# Mutating a minibinder against a YCII-related protein

The starting design was an 83-residue minibinder for a YCII-related domain-containing protein from Actinomycetota.

Target sequence: MRWSVGFVAEGDPATDAVVTMDEVVELADAVAPLNGIATGGNSTRYGAQIVVEAETREEAIARGRAQFDAAVVKAGLPGYPVVREEAISEFEDMMGEP

Starting design: HKVRFYLRAELPVPGAESRQKKAIKVRKGVYDEFKEYPNFSFFIYARMSLGRPNRLTLDIYIESDELSKEELERRVRNVVASV

This is the structural model for those sequences.
Amino acid sequence: MRWSVGFVAEGDPATDAVVTMDEVVELADAVAPLNGIATGGNSTRYGAQIVVEAETREEAIARGRAQFDAAVVKAGLPGYPVVREEAISEFEDMMGEP
Amino acid sequence: HKVRFYLRAELPVPGAESRQKKAIKVRKGVYDEFKEYPNFSFFIYARMSLGRPNRLTLDIYIESDELSKEELERRVRNVVASV
Repeated sequence: MRWSVGFVAEGDPATDAVVTMDEVVELADAVAPLNGIATGGNSTRYGAQIVVEAETREEAIARGRAQFDAAVVKAGLPGYPVVREEAISEFEDMMGEP
Repeated sequence: HKVRFYLRAELPVPGAESRQKKAIKVRKGVYDEFKEYPNFSFFIYARMSLGRPNRLTLDIYIESDELSKEELERRVRNVVASV
């Protein structure tokens, strides 16, 4: 079963560096092999959503987190704490079915 | 006194590779629209549906101390509509 797994990492706006538009591009390149997209802005936040194969939501989040953390390191971004996570199965968005 | 604005936008996107490009284009559009305001900050989170691969949902968060919520909304919606 495929999952779209998303994470947001956030630094302290008072003390941490802003994540630049160029750094978000580096993250985008790092998650492309994971069929992912990276997002961010001009703030202390960055994020990505990636495709994960898993049997359960909990497994998808755990596997996705490891891949996200590796992509953050590969992209050279500061390792800010993850503050949001989600997993949406390929079936949850289809036709609004429960 | 900072104003915070949130918008969820749903965009049509042909092809899977186009979702990354569409997200990049919206992010650049927002940056370019507001870059003259020194206290402007924003974050865009992309939500990627596997069941509907030709759509992209963006959660857009903006903070400003120079623009009203109404003006932020109007300008952000114009940027998104022009992408």

The binder's second strand ran along the target, with F42 and I44 forming backbone hydrogen bonds to target N42 and G40. Further along, binder Y45 and R47 met target E86, and L50, in the following loop, rested against target R2, W3, S4, V51 and E90. The binder's first helix touched target M21, V24, A28 and I37.

Nothing was measured: all structures and binding effects here are computed predictions. Each step mutated the current lead, initially the starting design, and only improvements were carried forward.

## Step 1: R27->S/A46->Y/M48->Q

This triple mutation was predicted to be harmless. In the binder's first helix, S27 kept contact with target M21 but lost V24. On the second strand, Y46 still lay against target I37 and added a backbone hydrogen bond to T39, while Q48's amide reached the backbones of target N35 and Q49. Gains and losses may have cancelled, and the lead stayed unchanged.

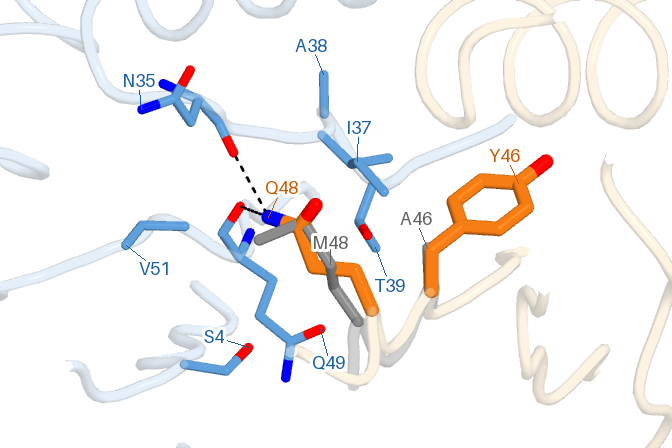
M48->Q and A46->Y near target N35, I37, T39 and Q49, with old side chains gray, new ones orange and target residues blue. These views use one predicted model apiece and draw its polar contacts as dashes; the discussion ignores those that don't recur across predictions.

## Step 2: F40->Y/F42->A/L50->F

The variant was predicted to bind far worse, and could not be placed reliably on the target. Binder F40 had hydrogen-bonded to target N42 through its backbone, and F42 had covered G41 and N42. Alanine removes that ring, while phenylalanine might overfill the hollow that L50 occupied. No single mutation could be blamed.

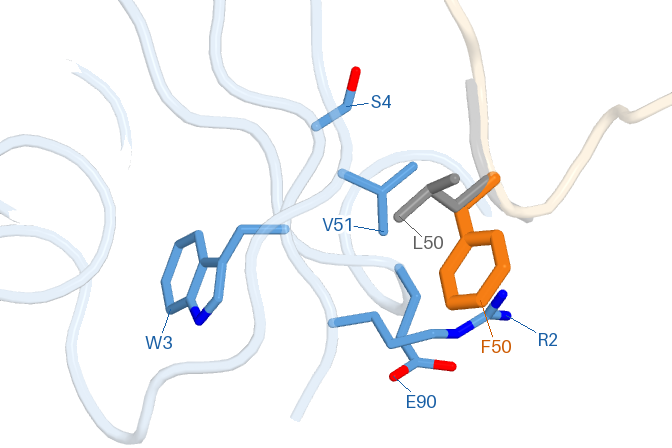
L50->F, laid onto the earlier design's pose, beside target R2, W3, S4, V51 and E90.

## Step 3: Q20->E/S49->A

Predicted binding was essentially unchanged. Binder E20 still touched target I37, but lost A28 and the hydrogen bond to the A38 backbone. A49, lacking a hydroxyl, gave up serine's bond to target D93. Neither hydrogen bond appeared essential, perhaps because water can satisfy such polar groups too.

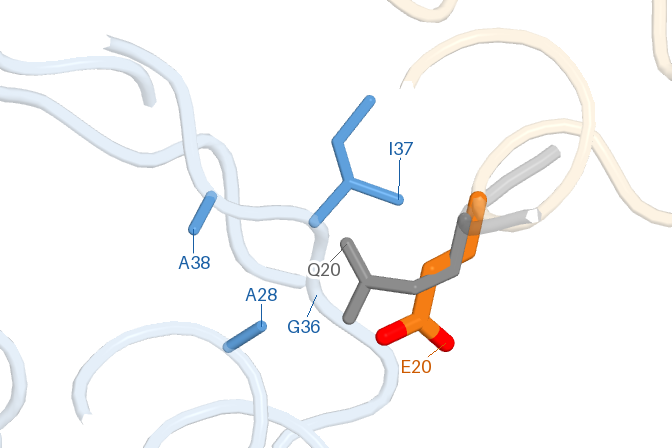
Q20->E with target A28, I37 and A38.

## Step 4: Y45->K

Lysine here was predicted to be harmless. The binder's tyrosine had leaned on target V8 and hydrogen-bonded to E86. K45 retained the V8 contact and formed a salt bridge with E86, but also approached the positive R84. That repulsion may have offset the attraction.

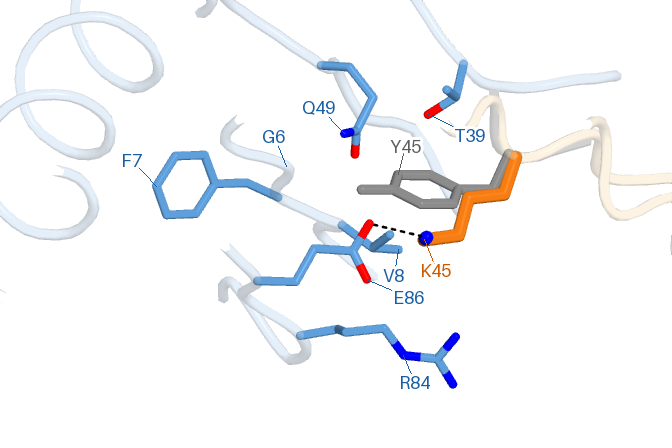
Y45->K among target V8, R84 and E86.

## Step 5: G51->A

This mutation was predicted to boost binding, and the variant became the current lead. Glycine, in the binder loop after the second strand, had only grazed target E90. A51 nestled against target D93 and M94 and hydrogen-bonded to D93 through its backbone. The added methyl probably supplied packing and restricted the loop's flexibility, making the bound shape less costly to adopt.

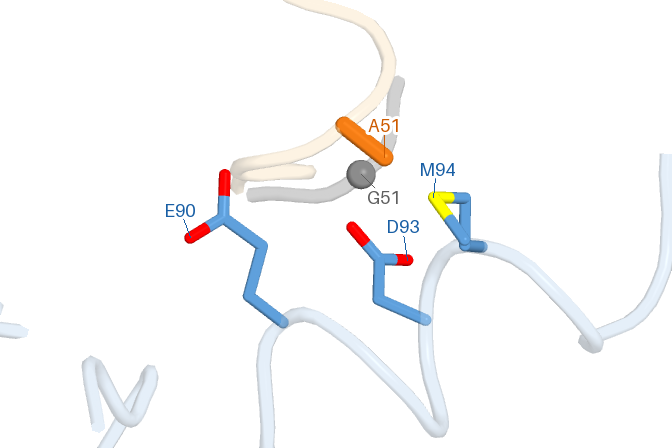
G51->A beside target E90, D93 and M94.

## Step 6: R19->Q/F42->L/L50->P

The combination was predicted to be very harmful, and no dependable bound structure emerged. Binder R19 had hardly reached target I37, whereas F42 and L50 had extensive contacts. Leucine lacks F42's flat ring. Proline lacks both leucine's reach and a backbone NH, so it could have disrupted L50's packing and its backbone bond to target D93. As in step 2, positions 42 and 50 changed together, leaving their effects unseparated.

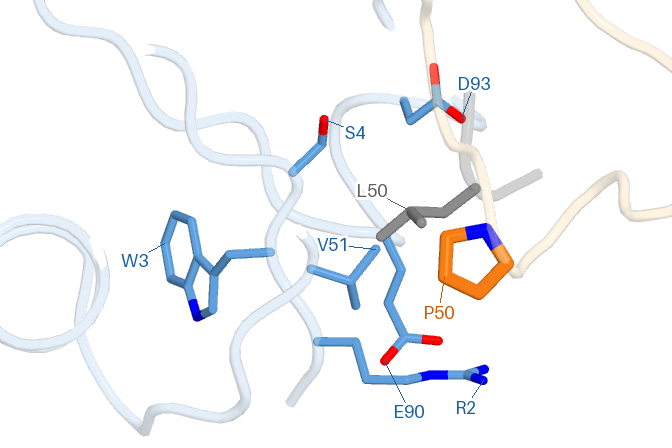
L50->P with target R2, W3, S4, V51, E90 and D93.

## Step 7: R27->M/S41->L

The pair made a better predicted binder, which took over as the current lead. Binder R27 had touched target M21 and G41, hydrogen-bonding to the G41 backbone. M27 gave up that bond and settled against M21, V24, T39 and G40, a largely nonpolar patch suited to a flexible, uncharged side chain. Binder position 41 only brushed target N42 before and after. Methionine was thus the likelier contributor, though it was not tested alone.

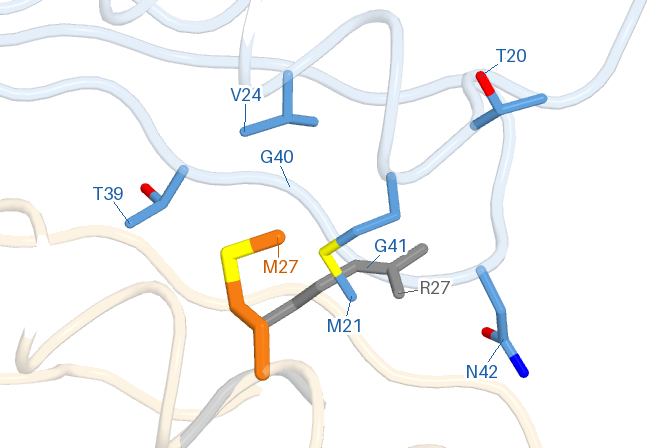
R27->M against target M21, V24, T39 and G40.

## Step 8: R47->E

Reversing this charge was predicted to make little difference. On the binder's second strand, R47 had formed a salt bridge with target E86 while sitting close to the like-charged R84. E47 only skimmed target Q49 and R84. Losing an attraction and a repulsion together may have evened out.

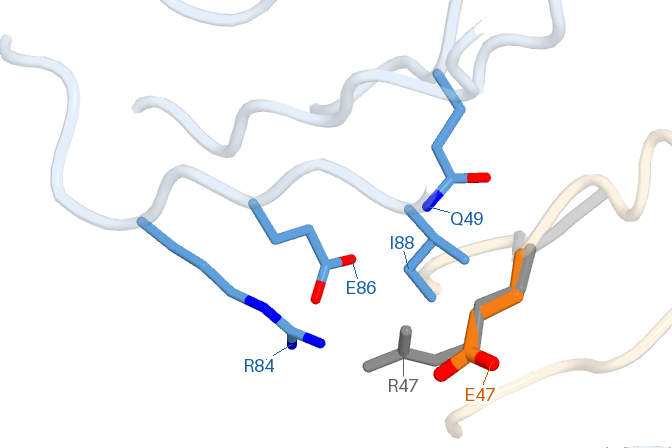
R47->E near target Q49, R84 and E86.

## Step 9: Q20->R/R47->E

These mutations were predicted to be harmless, and were not kept. Binder R20 exchanged glutamine's contacts with target A28, I37 and A38 for packing on A32 and a salt bridge to D29. E47 again lost the bridge to target E86. A new charge pair evidently did not guarantee a predicted gain.

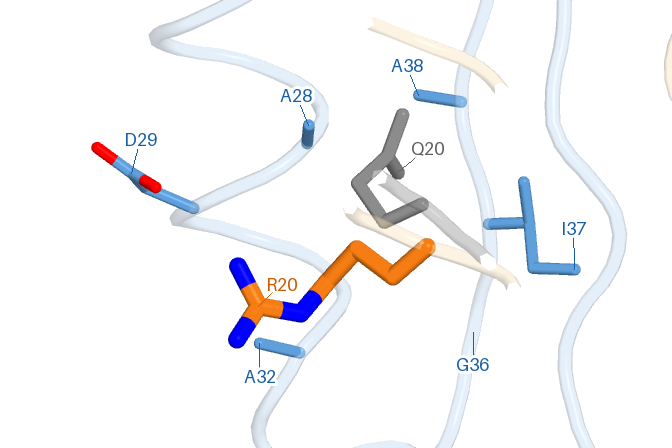
Q20->R with target A28, D29, A32, I37 and A38.

## Step 10: I24->L

The variant was predicted to bind about as well as the current lead. In the binder's first helix, I24 had been in marginal contact with target M21, V24 and V25. Leucine met V25 more closely, but rearranging the same hydrophobic bulk apparently added little.

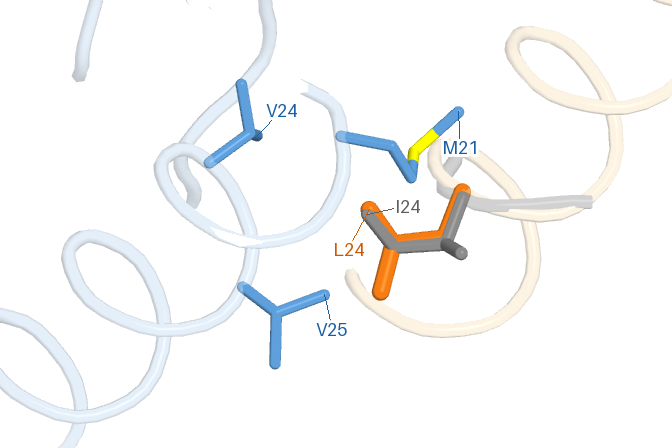
I24->L facing target M21, V24 and V25.

## Step 11: R19->Q/Q20->R/V80->I

Together these were predicted to be helpful, and all three entered the current lead. Binder R20 now lay across target A32 and I37 and hydrogen-bonded to the G36 backbone, replacing glutamine's bond to A38. Nearby, binder A23 and I24 gained contacts with target I37 and V25, although R47 lost its bridge to E86.

Binder Q19 remained peripheral, and I80, in the second helix, had no lasting target contact. They may have acted through the binder's own fold. Since arginine had brought no gain in step 9, it could not take the credit alone.

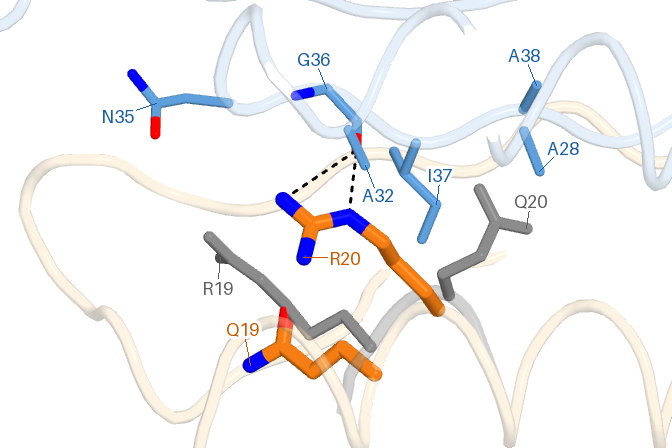
Q20->R and R19->Q near target A32, G36, I37 and A38.

## Step 12: R52->L

The mutation was predicted to leave binding much as it was. Binder R52, in the loop, had formed a salt bridge with target D93 and a hydrogen bond to its backbone. Leucine made no persistent contact. Those interactions seemed dispensable, possibly because neighbouring loop residues already held D93.

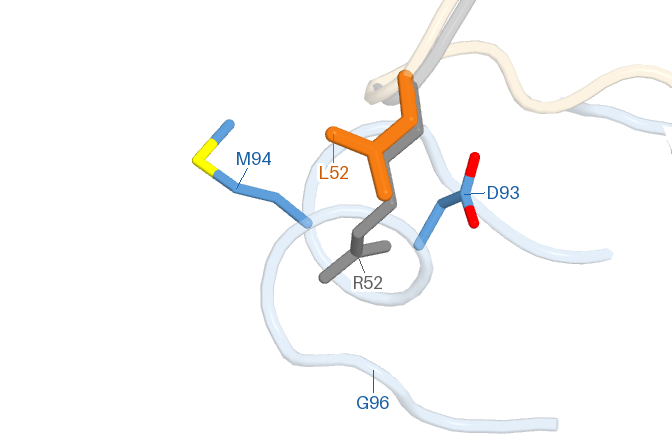
R52->L beside target D93, M94 and G96.

## Step 13: L41->N

Asparagine was neither a predicted help nor a harm. Like leucine, it scarcely touched target N42. This tolerance of a polar side chain suggested that hydrophobicity at binder position 41 had not driven the gain in step 7.

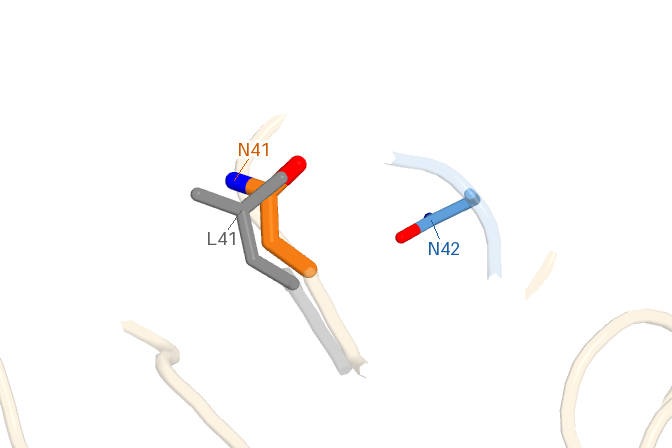
L41->N next to target N42.

## Step 14: I24->L/R47->E

This variant was a comparable predicted binder, so the current lead stood. Binder L24 rested on target A28, where isoleucine had met V25. R47 had been only loosely engaged, and E47 came close to the like-charged target E86. The site appeared to tolerate even that unfavorable pairing.

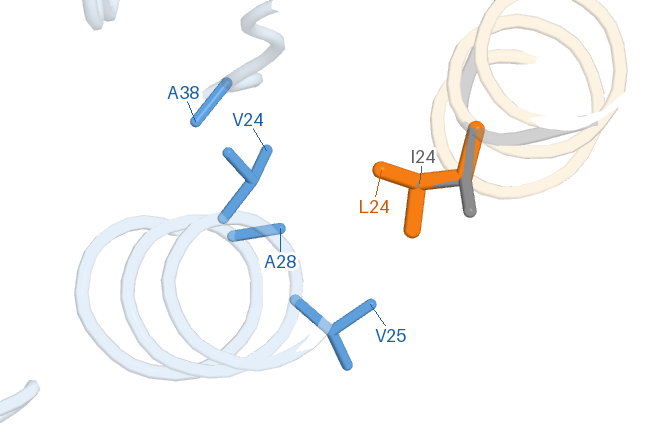
I24->L with target V24, V25 and A28.

## Step 15: R20->K/F43->Y/S49->V

These mutations were predicted to diminish binding sharply. Binder K20 lost arginine's hydrogen bond to target G36 and most of its packing on A32 and I37. V49 lost the bond to target D93, although alanine had been tolerated there in step 3. Binder Y43 kept phenylalanine's contacts with target V8, G40, R45 and Y46.

The contacts did not fully explain so large a drop. Tyrosine's hydroxyl may have been poorly accommodated, or the branched valine may have strained the loop.

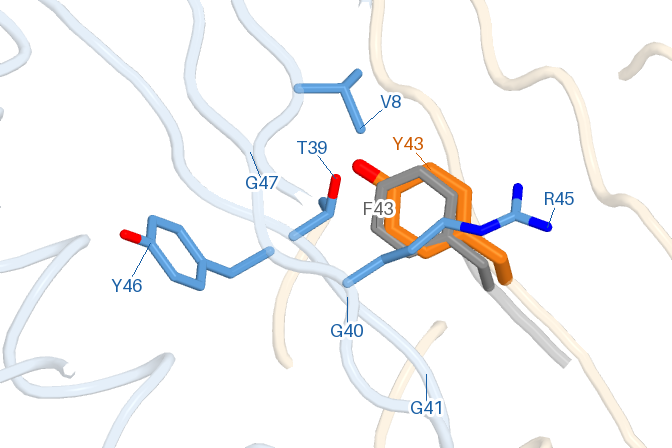
F43->Y among target V8, G40, R45 and Y46.

## Step 16: R20->G/F43->M/R52->K

The result was a much poorer predicted binder. Binder G20 retained only a faint touch on target I37, and glycine tends to destabilize helices. M43 contacted target T39, G40 and R45 but lost V8 and Y46. K52 let go of target D93, a loss tolerated in step 12. Suspicion therefore fell on positions 20 and 43, without distinguishing between them.

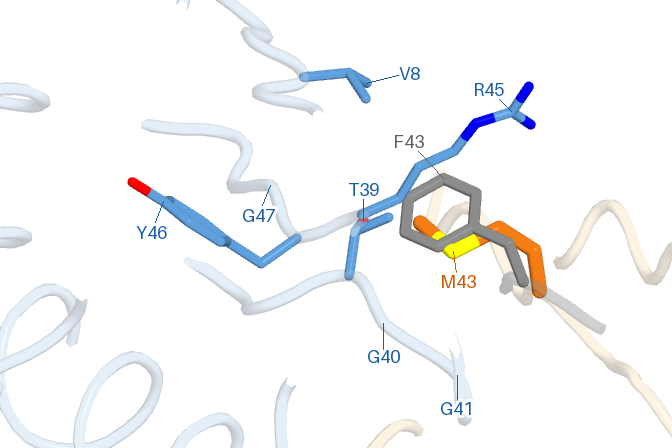
F43->M with target V8, T39, G40, R45 and Y46.

## Step 17: L41->Y

Tyrosine was predicted to be harmless and was not adopted. It made the same glancing contact with target N42 as leucine and asparagine had. Binder position 41 seemed largely indifferent to side-chain size and polarity.

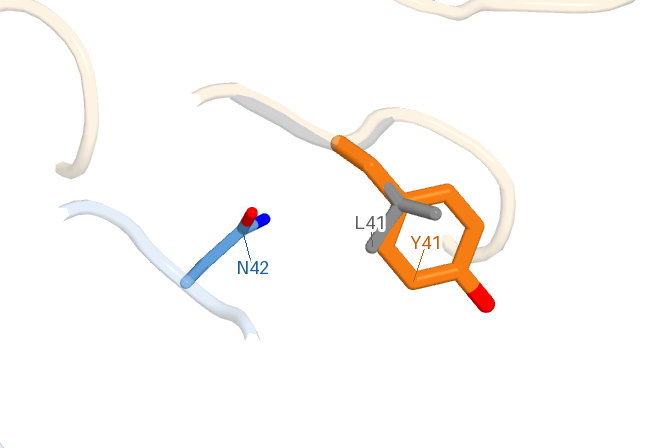
L41->Y next to target N42.

## The final design

The best design came from step 11 and carried R19->Q/Q20->R/R27->M/S41->L/G51->A/V80->I. It was predicted to bind far better than the start, with a confidently modelled interface.

Final design: HKVRFYLRAELPVPGAESQRKKAIKVMKGVYDEFKEYPNFLFFIYARMSLARPNRLTLDIYIESDELSKEELERRVRNVIASV

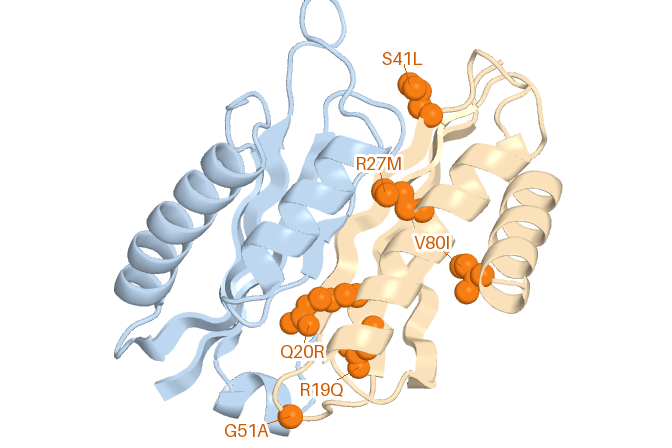
The final complex, with the target pale blue, the binder pale orange and side chains that differ from the start as orange spheres.

## What this target wants

The predictions favor a binder strand whose backbone pairs with target T39, G40 and N42, supported by close packing. They favor keeping binder F42 over target G41 and N42, F43 against V8, R45 and Y46, and L50 against R2, W3, S4, V51 and E90. Every large predicted loss involved replacing F42 and L50 together, or F43 along with R20. These replacements are best avoided, though none was tested singly.

Alanine at binder position 51, against target D93 and M94, was the only gain traced to one mutation. In the first helix, the predictions favor nonpolar methionine at 27, facing target M21 and V24, and a long arginine at 20, across A32 and I37. Both arrived with other mutations, so their individual worth is less certain.

Binder positions 24, 41, 45, 47 and 52 accepted the replacements tried. Making or breaking salt bridges to target E86 and D93 changed little, so the predictions favor snug packing and backbone hydrogen bonds over added charge pairs.